# Shaping a nanobody against a nucleotidyltransferase domain

The target is a polymerase beta nucleotidyltransferase domain-containing protein from the Microgenomates group, and the sequence here may be just one domain of it.

Target sequence: MNINIDTKKLQDICETYDISYLGLFGSYAIGQEREDSDVDLLVDFNNTKSLLEKGRVLIELQNLFNREVDLVSRKNIKPSLKPFINNQLITLYGEK

Starting nanobody: EVQLVESGGGLVQAGGSLRLSCVASGITSGFNNAAWYRQPPGNERDWVATIFGDLLTYADSVKGRFTVSRDNAKNTLYLQMNSLEPEDTATYYCWDASRNIWGQGTLVTVSS

Computed backbone of the complex, before any changes:
Amino acid sequence: MNINIDTKKLQDICETYDISYLGLFGSYAIGQEREDSDVDLLVDFNNTKSLLEKGRVLIELQNLFNREVDLVSRKNIKPSLKPFINNQLITLYGEK
Amino acid sequence: EVQLVESGGGLVQAGGSLRLSCVASGITSGFNNAAWYRQPPGNERDWVATIFGDLLTYADSVKGRFTVSRDNAKNTLYLQMNSLEPEDTATYYCWDASRNIWGQGTLVTVSS
């Protein structure tokens, strides 16, 4: 896996949009990604965000990763999937 | 069977530096997705730093003072810790996220 990601830009995005946590899961986390795989990201915000703001965050993250991103809020995770996601979650920003 | 072994911990005065190493046995491709965590006495493990591809991210409390790196020819993950503070006292663990394995930990004690 060769992903060239600007660390400073990641921090700027998280600070700008008041992200409290950003973590990576899915195929990229476990090293099973394909060339066209989406990047699965778990996000928490300090404050409620509008749909427009979440859309901007999505666009910024897609530009950062130069790939399609699947951005999931922690509260929207199916209970049956929580153990799998938590077991593989790679923290990129913040703490829980 | 893959094992991670941390080393480089010890007693250091505030303001000092340490470099931690995490050597992986049985890994031929080295570290791809990895992280450092720390567990202060009597507390839960806290995230310290992540290396994911070219992405290097750090907890706010260590940003600017700690640097994570790797040398995959040696199957080794490093954590360079500068300007150490008493609050950095903890057992430090490396984590190979791809295989979900942890090292045994190395103790860092920072005296005032």
């Amino acid at each position: 896996m060769n992903i060239n990601i600007d660390t400073k830009k990641l921090q700027d995005i998280c600070e700008t949009y008041d992200i409290s946590y950003l973590g990576l899961f899915g195929s990229y986390a476990i090293g099973q990604e394909r060339e066209d795989s989406d990047v699965d990201l778990l996000v928490d915000f300090n404050n409620t965000k509008s749909l427009l703001e979440k859309g901007r965050v999505l666009i910024e993250l897609q530009n950062l990763f130069n790939r399609e991103v699947d951005l999931v809020s922690r509260k929207n995770i199916k209970p049956s999937l929580k153990p799998f996601i938590n077991n593989q979650l790679i923290t990129l920003y913040g703490e829980k | 069977e893959v094992q991670l072994v941390e080393s480089g911990g010890g007693l250091v005065q505030a303001g000092g530096s340490l470099r931690l190493s995490c050597v992986a046995s049985g890994i031929t491709s080295g570290f791809n997705n990895a992280a450092w965590y720390r567990q202060p006495p009597g507390n839960e493990r806290d995230w310290v730093a992540t290396i994911f591809g070219d992405l290097l991210t750090y907890a706010d409390s260590v940003k600017g003072r700690f640097t994570v790196s790797r040398d995959n020819a040696k199957n080794t993950l490093y954590l360079q810790m500068n300007s150490l503070e008493p609050e950095d006292t903890a057992t430090y663990y490396c984590w190979d996220a791809s295989r979900n394995i942890w090292g045994q930990g190395t103790l860092v004690t920072v005296s005032s």

The site brings together the target's N-terminal stretch (M1 to L10), L24, Y28 to G31, and N87 to E95, which includes a strand at I90 to L92. The nanobody meets it mainly through CDR2, with help from CDR1, CDR3 and framework residue W47. Numbering is sequential along each chain and follows no antibody scheme.

All structures and binding outcomes here are computed, and none has been tested experimentally. Each candidate is made from, and compared with, the best design so far, called the reference. Changes are always in the binder.

## 1. L to V at position 55

Problem: Binder L55, in CDR2, rests against target I5, T7, L10 and L92. Does changing it to V sacrifice predicted binding strength?

Solution: Yes, predicted strength drops, so L stays. No reliable bound arrangement emerges, perhaps because the shorter valine underfills this largely hydrophobic patch.

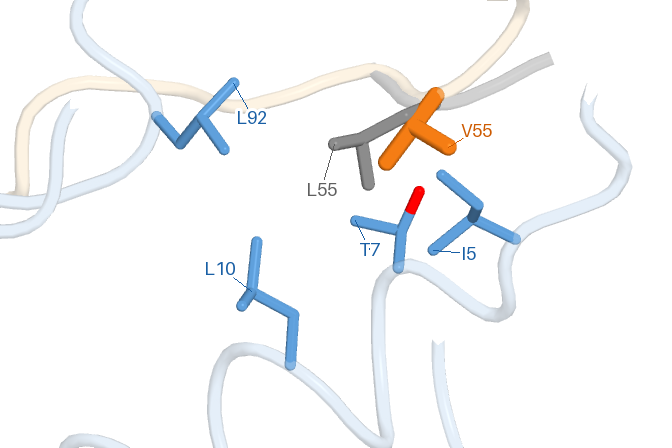
L to V at position 55, overlaid on the reference pose, with the old side chain gray, the new one orange, and target I5, T7, L10 and L92 blue. Dashes in these pictures mark polar contacts in a single prediction; a bond that most other predictions lack is treated as absent in the text.

## 2. F to Y at position 52

Problem: Binder F52, in CDR2, touches target I3, I5, L24 and Y28. With Y here, is the candidate expected to bind worse than the reference?

Solution: No, it is modeled as about the same, and F stays. Y52 contacts target I3, L24 and I90 and hydrogen-bonds to the Y28 backbone. Binder N33 loses its own bond to that backbone, so the effects may cancel.

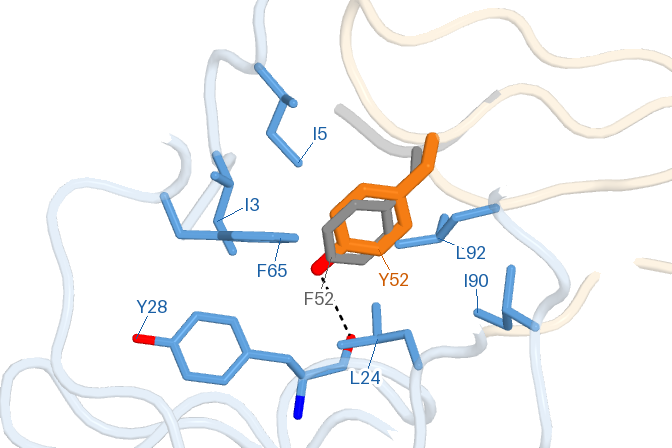
F to Y at position 52, among target I3, I5, L24, Y28 and I90.

## 3. N to Y at position 33, L to T at position 56

Problem: Binder N33, in CDR1, hydrogen-bonds to the target's Y28 backbone, while the backbone of L56, in CDR2, bonds to target T7. Weaker or stronger in prediction: the binder with Y33 and T56?

Solution: Weaker, with no dependable modeled complex, so neither change is kept. Tyrosine may be too bulky for asparagine's spot, but either change could be responsible.

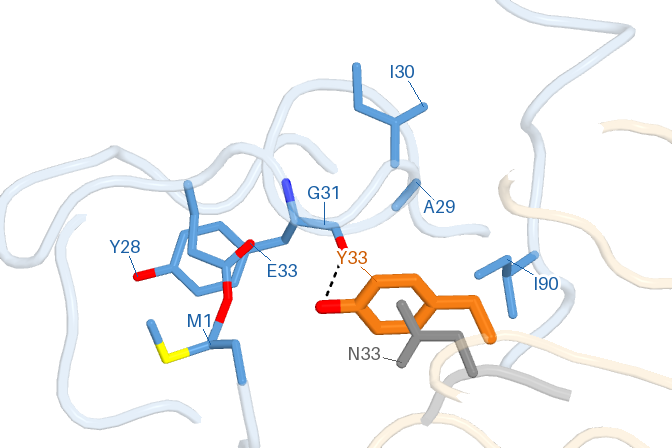
N to Y at position 33, near target Y28, A29, I30 and I90.

## 4. F to T at position 52, A to R at position 97

Problem: Binder F52 sits against target I3, I5, L24 and Y28, and A97, in CDR3, against target I90. Going by predicted binding, would I regret ordering T52 with R97?

Solution: Probably; predicted binding gets worse, and the reference stands. The candidate has no convincing placement. Removing a ring and adding a long, charged side chain could each disturb hydrophobic packing.

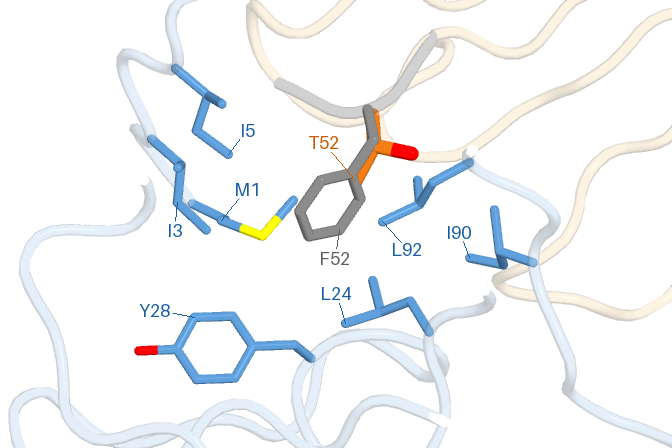
F to T at position 52, overlaid on the reference pose near target I3, I5, L24 and Y28.

## 5. T to A at position 57, S to D at position 98

Problem: Binder T57, in CDR2, touches target L92 and hydrogen-bonds to its backbone. Binder S98, in CDR3, grazes target A29 and I30. Tighter or looser modeled binding with A57 and D98?

Solution: Looser in the model, and both are dropped. No trustworthy contacts explain why, though alanine lacks threonine's hydroxyl and aspartate would bring charge near nonpolar residues.

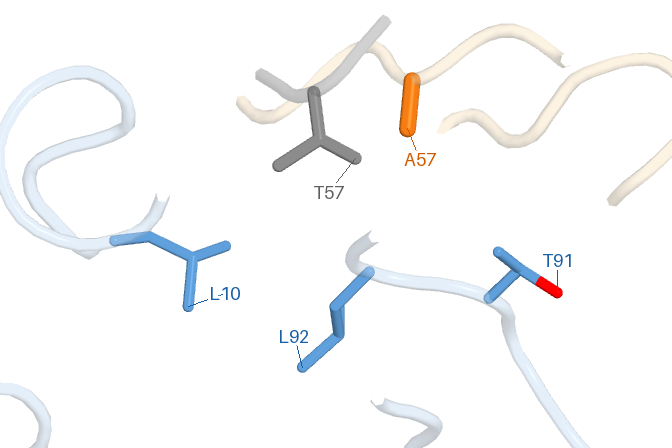
T to A at position 57, beside target L10, T91 and L92.

## 6. L to G at position 56, N to D at position 100

Problem: The binder's L56 backbone hydrogen-bonds to target T7, and N100, in CDR3, to target N87. Is the binder improved by G56 with D100?

Solution: It appears not; computed binding worsens, and neither is retained. The pose is uncertain. Glycine may loosen the loop, or aspartate may disrupt the pairing with target N87 by removing a hydrogen-bond donor.

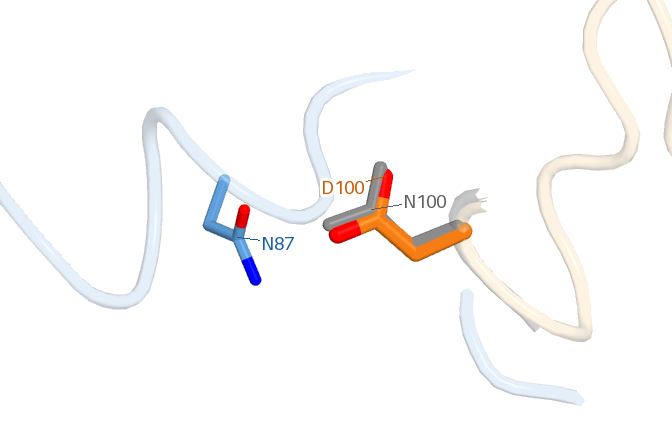
N to D at position 100, overlaid on the reference pose beside target N87.

## 7. N to Y at position 33, S to P at position 98

Problem: Binder N33 bonds to the target's Y28 backbone, and S98 brushes target A29 and I30. Does introducing Y33 and P98 sacrifice predicted strength?

Solution: Yes, predicted strength is lost, and the reference holds. The complex is unresolved. Y33 is shared with candidate 3, which makes it the suspect, although neither candidate isolates it.

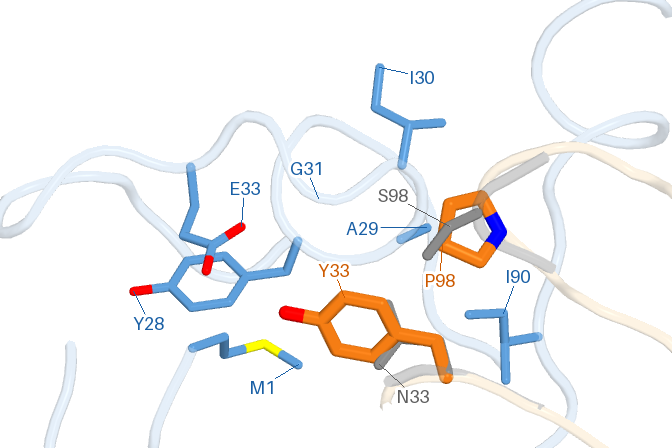
N to Y at position 33 and S to P at position 98, overlaid on the reference pose near target Y28, A29 and I30.

## 8. G to L at position 53

Problem: Binder G53, in CDR2, only just reaches target I3. With L here, is the candidate expected to bind worse than the reference?

Solution: Yes, it is predicted to bind worse, so G stays. No clear binding geometry emerges. The loop may need glycine's small size or its unusual backbone freedom.

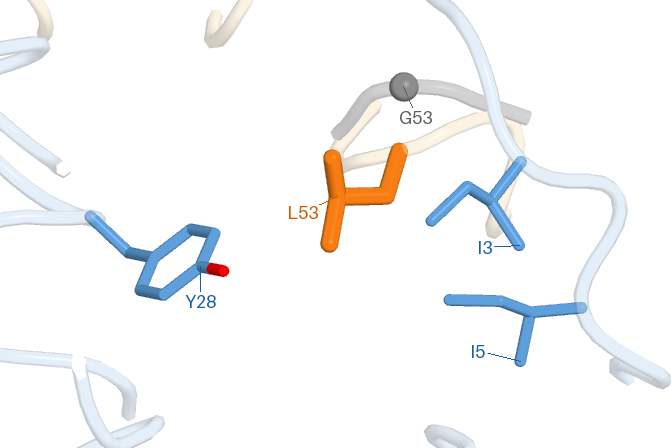
G to L at position 53, near target I3, I5 and Y28.

## 9. L to Y at position 55, A to Y at position 59

Problem: Binder L55 lies against target I5, T7, L10 and L92, while A59, also in CDR2, skims target E95. Weaker or stronger in prediction: the binder with Y at both?

Solution: Stronger in the model, making this the new reference. Y55 keeps leucine's contacts and adds a hydrogen bond to the target's L92 backbone. Y59 leans on target E95 and hydrogen-bonds to it. Either tyrosine could help by combining packing with a polar anchor.

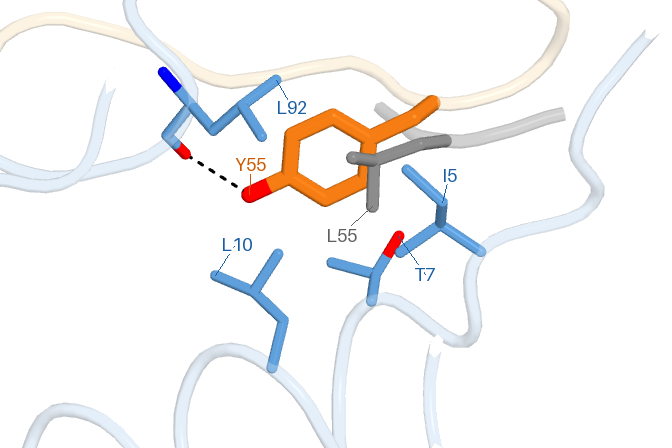
L to Y at position 55, among target I5, T7, L10 and L92.

## 10. Y to F at position 55, N to Y at position 100

Problem: Binder Y55 covers its hydrophobic patch and bonds to the target's L92 backbone, while N100 bonds to target N87. Going by predicted binding, would I regret ordering F55 with Y100?

Solution: Probably; predicted binding is far worse, and both are discarded. With no reliable pose, the missing hydroxyl at 55 and the added bulk at 100 are both plausible causes.

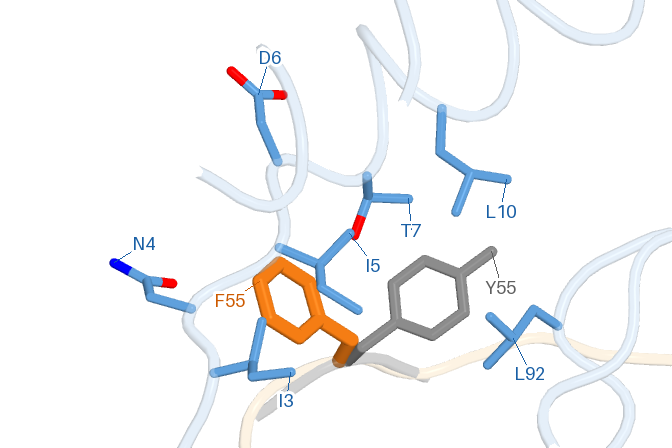
Y to F at position 55, overlaid on the reference pose near target I5, T7, L10 and L92.

## 11. N to I at position 33, Y to I at position 55

Problem: Binder N33 bonds to the target's Y28 backbone and now touches I90. Binder Y55 anchors the patch around target L92. Tighter or looser modeled binding with I at both?

Solution: Much looser in the model, so the reference stays. The binder finds no convincing position. Isoleucine's side chain cannot make either hydrogen bond, which suggests that hydrophobicity is a poor substitute at one or both sites.

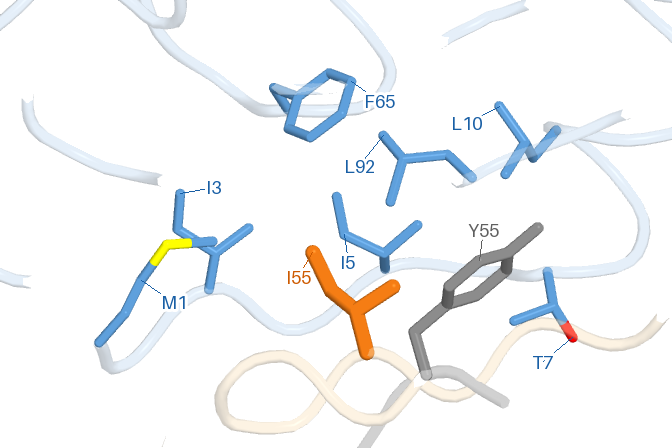
Y to I at position 55, near target I5, T7, L10 and L92.

## 12. Y to F at position 55

Problem: Binder Y55 contacts target I5, T7, L10 and L92 and bonds to the L92 backbone. Is the binder improved by F, which removes only the hydroxyl?

Solution: It appears not; computed binding worsens sharply, and Y stays. The pose becomes uncertain with this change alone. Leucine holds a pose without a hydroxyl, so the likely lesson is that the larger, rigid ring needs its hydrogen bond to seat properly.

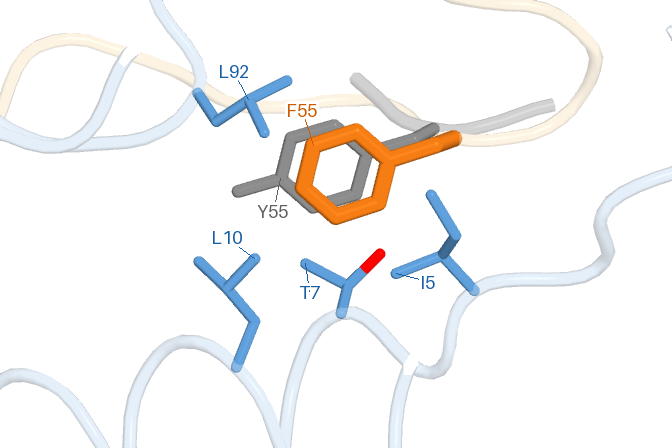
Y to F at position 55, among target I5, T7, L10 and L92.

## 13. Y to F at position 55, N to L at position 100

Problem: Binder Y55 bonds to the target's L92 backbone, and N100 to target N87. Does pairing F55 with L100 sacrifice predicted strength?

Solution: Yes, predicted strength falls a long way, and neither is kept. Again there is no dependable complex. F55 alone does similar damage, so we learn only that L100 fails to rescue it.

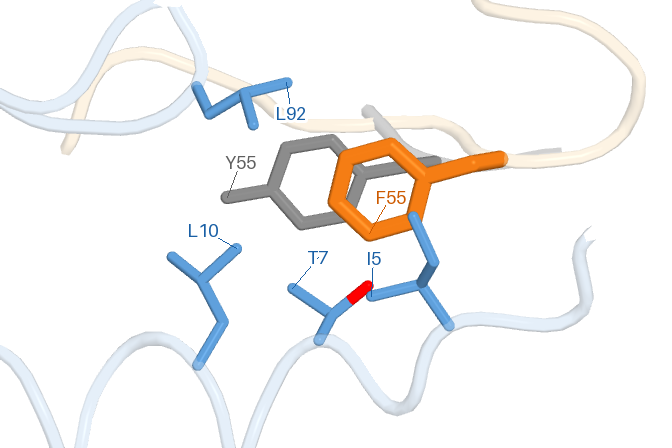
Y to F at position 55, beside target I5, T7, L10 and L92.

## 14. T to G at position 57

Problem: Binder T57 touches target L92 and bonds to its backbone. With G here, is the candidate expected to bind worse than the reference?

Solution: No, modeled binding is about the same, and T stays. G57 hardly reaches target L92, and binder N33 loses its contacts with target Y28 and I90. In possible compensation, binder F52 picks up target I90 and the L56 backbone bonds to target T7. Threonine seems dispensable in this reference.

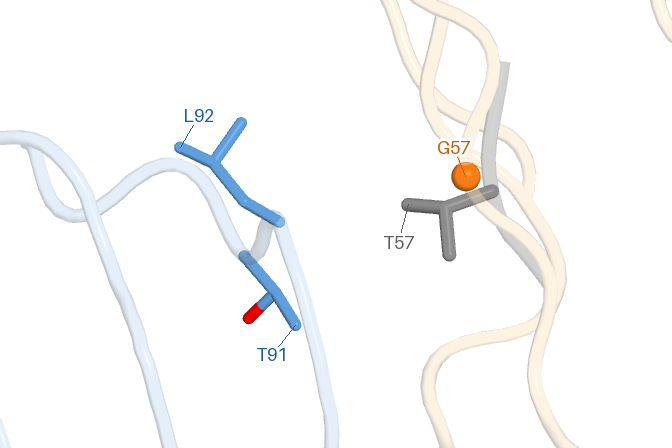
T to G at position 57, beside target T91 and L92.

## 15. F to Y at position 52

Problem: With Y55 and Y59 in place, binder F52 touches target I3, I5, L24 and L92. Weaker or stronger in prediction: the binder with Y52?

Solution: Much stronger in the model, and this becomes the reference. Y52 nestles against target N2, I3, I5 and L24 and hydrogen-bonds to the I3 backbone. Binder N33 switches its bond from target Y28 to N2. The same change is neutral in candidate 2, so the altered CDR2 probably steers the hydroxyl toward a more useful partner.

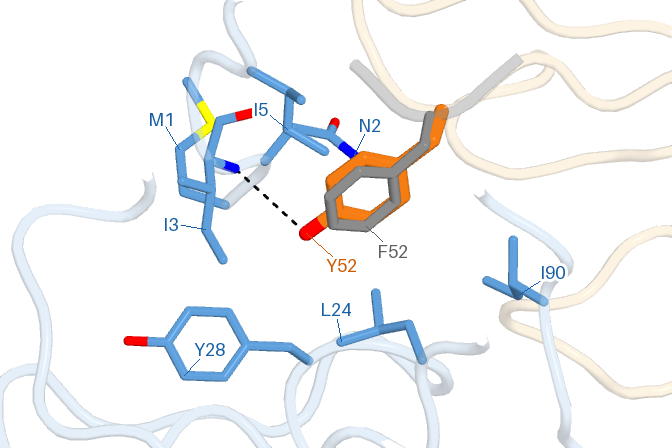
F to Y at position 52, among target N2, I3, I5 and L24.

## 16. Y to A at position 59

Problem: Binder Y59 touches and hydrogen-bonds to target E95. Going by predicted binding, would I regret ordering the return to A?

Solution: Not really; predicted binding is essentially unchanged, and the reference keeps Y. A59 still contacts target E95, which also gains packing from binder W47 and a bond from the binder's D60 backbone. This points to Y55 as the likelier source of candidate 9's gain.

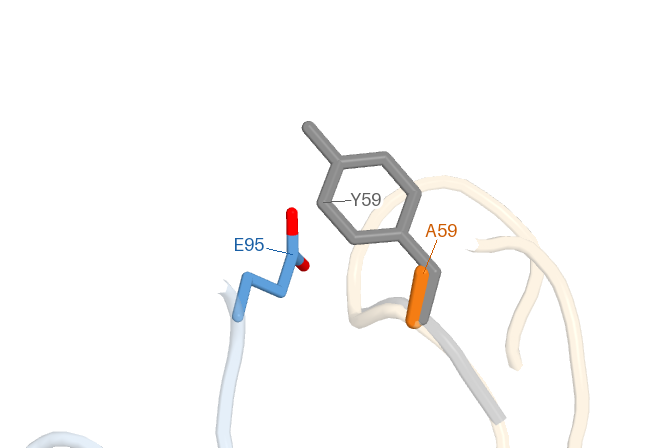
Y to A at position 59, beside target E95.

## 17. N to D at position 33, Y to Q at position 52

Problem: Binder N33 bonds to target N2. Binder Y52 contacts target N2, I3, I5 and L24 and bonds to the I3 backbone. Tighter or looser modeled binding with D33 and Q52?

Solution: Far looser in the model, so both are dropped. No credible pose remains. Glutamine lacks the ring's packing surface and aspartate adds charge at the interface, either of which might explain the loss.

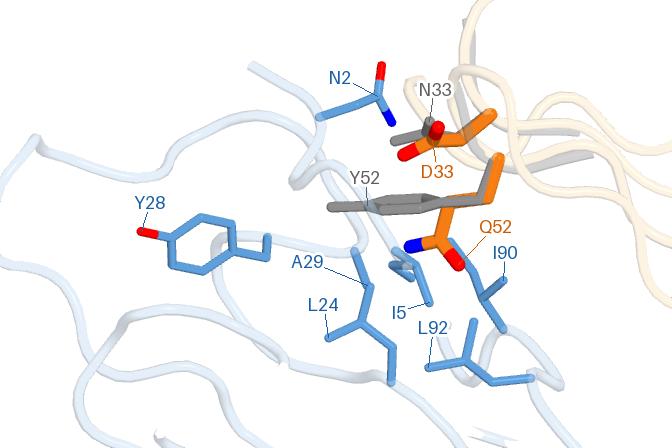
Y to Q at position 52 and N to D at position 33, overlaid on the reference pose near target N2, I5, L24 and Y28.

## 18. S to P at position 98, R to N at position 99

Problem: In the binder's CDR3, S98 grazes target A29 and I30, and R99 has no consistent target contact. Is the binder improved by P98 with N99?

Solution: It appears so; predicted binding improves, and both are kept. P98 presses on target I30, the backbones of binder A97 and P98 bond to target Q88, and N99 just brushes Q88. Binder N33 gains bonds to the target's Y28 and A29 backbones, while binder N32 loses one to target N2. Proline may stiffen the loop in a helpful shape, but its effect cannot be separated from that of N99.

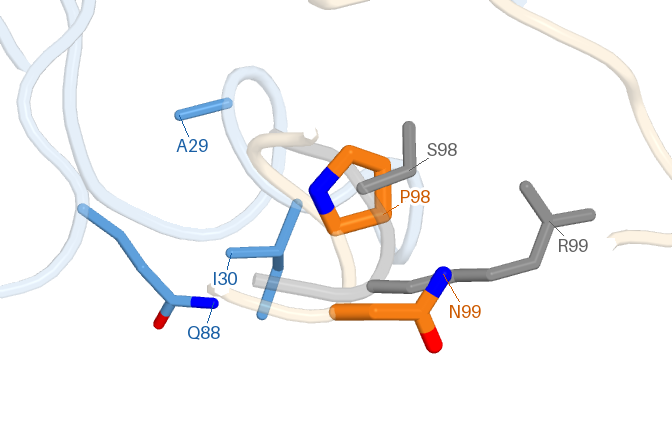
S to P at position 98 and R to N at position 99, near target A29, I30 and Q88.

## The resulting design

Candidate 18 is the best overall, differing from the start by Y52, Y55, Y59, P98 and N99. It is predicted to bind far better than the starting nanobody, with a confidently modeled interface.

Final sequence: EVQLVESGGGLVQAGGSLRLSCVASGITSGFNNAAWYRQPPGNERDWVATIYGDYLTYYDSVKGRFTVSRDNAKNTLYLQMNSLEPEDTATYYCWDAPNNIWGQGTLVTVSS

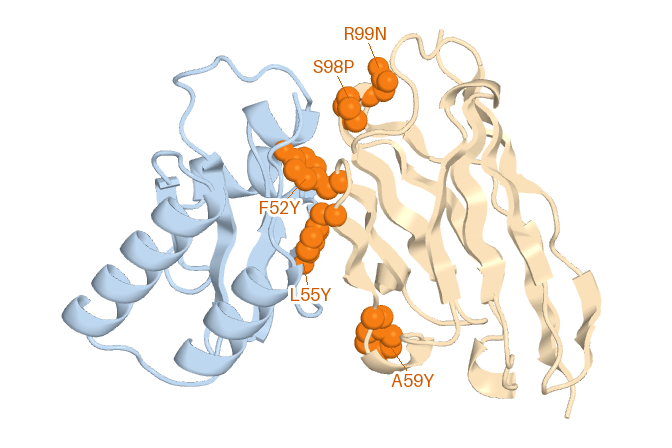
The whole final complex, with the target pale blue, the binder pale orange, and side chains that differ from the start as orange spheres.

## What this target wants

The predictions favor tyrosines at binder positions 52 and 55, each laying a ring on hydrophobic side chains while hydrogen-bonding to the target's backbone, at I3 and L92 respectively. They appear to cooperate, since Y52 helps only in designs that also carry Y55.

Around that core, the models favor a compact, neutral N33 facing target N2, Y28 and A29, and glycine at binder position 53. In CDR3 they favor P98 with N99, while W95 and A97 rest on target I90 and N100 meets target N87 and Q88. Binder W47 and T50 contact target T91 but, like W95, are never varied. Positions 57 and 59 look more forgiving once Y55 is present.

The clearest things to avoid, by prediction, are F or V at position 55 and L at position 53. Replacing N33 or N100, or removing the ring at 52, also accompanies weaker predicted binding, though always alongside another change.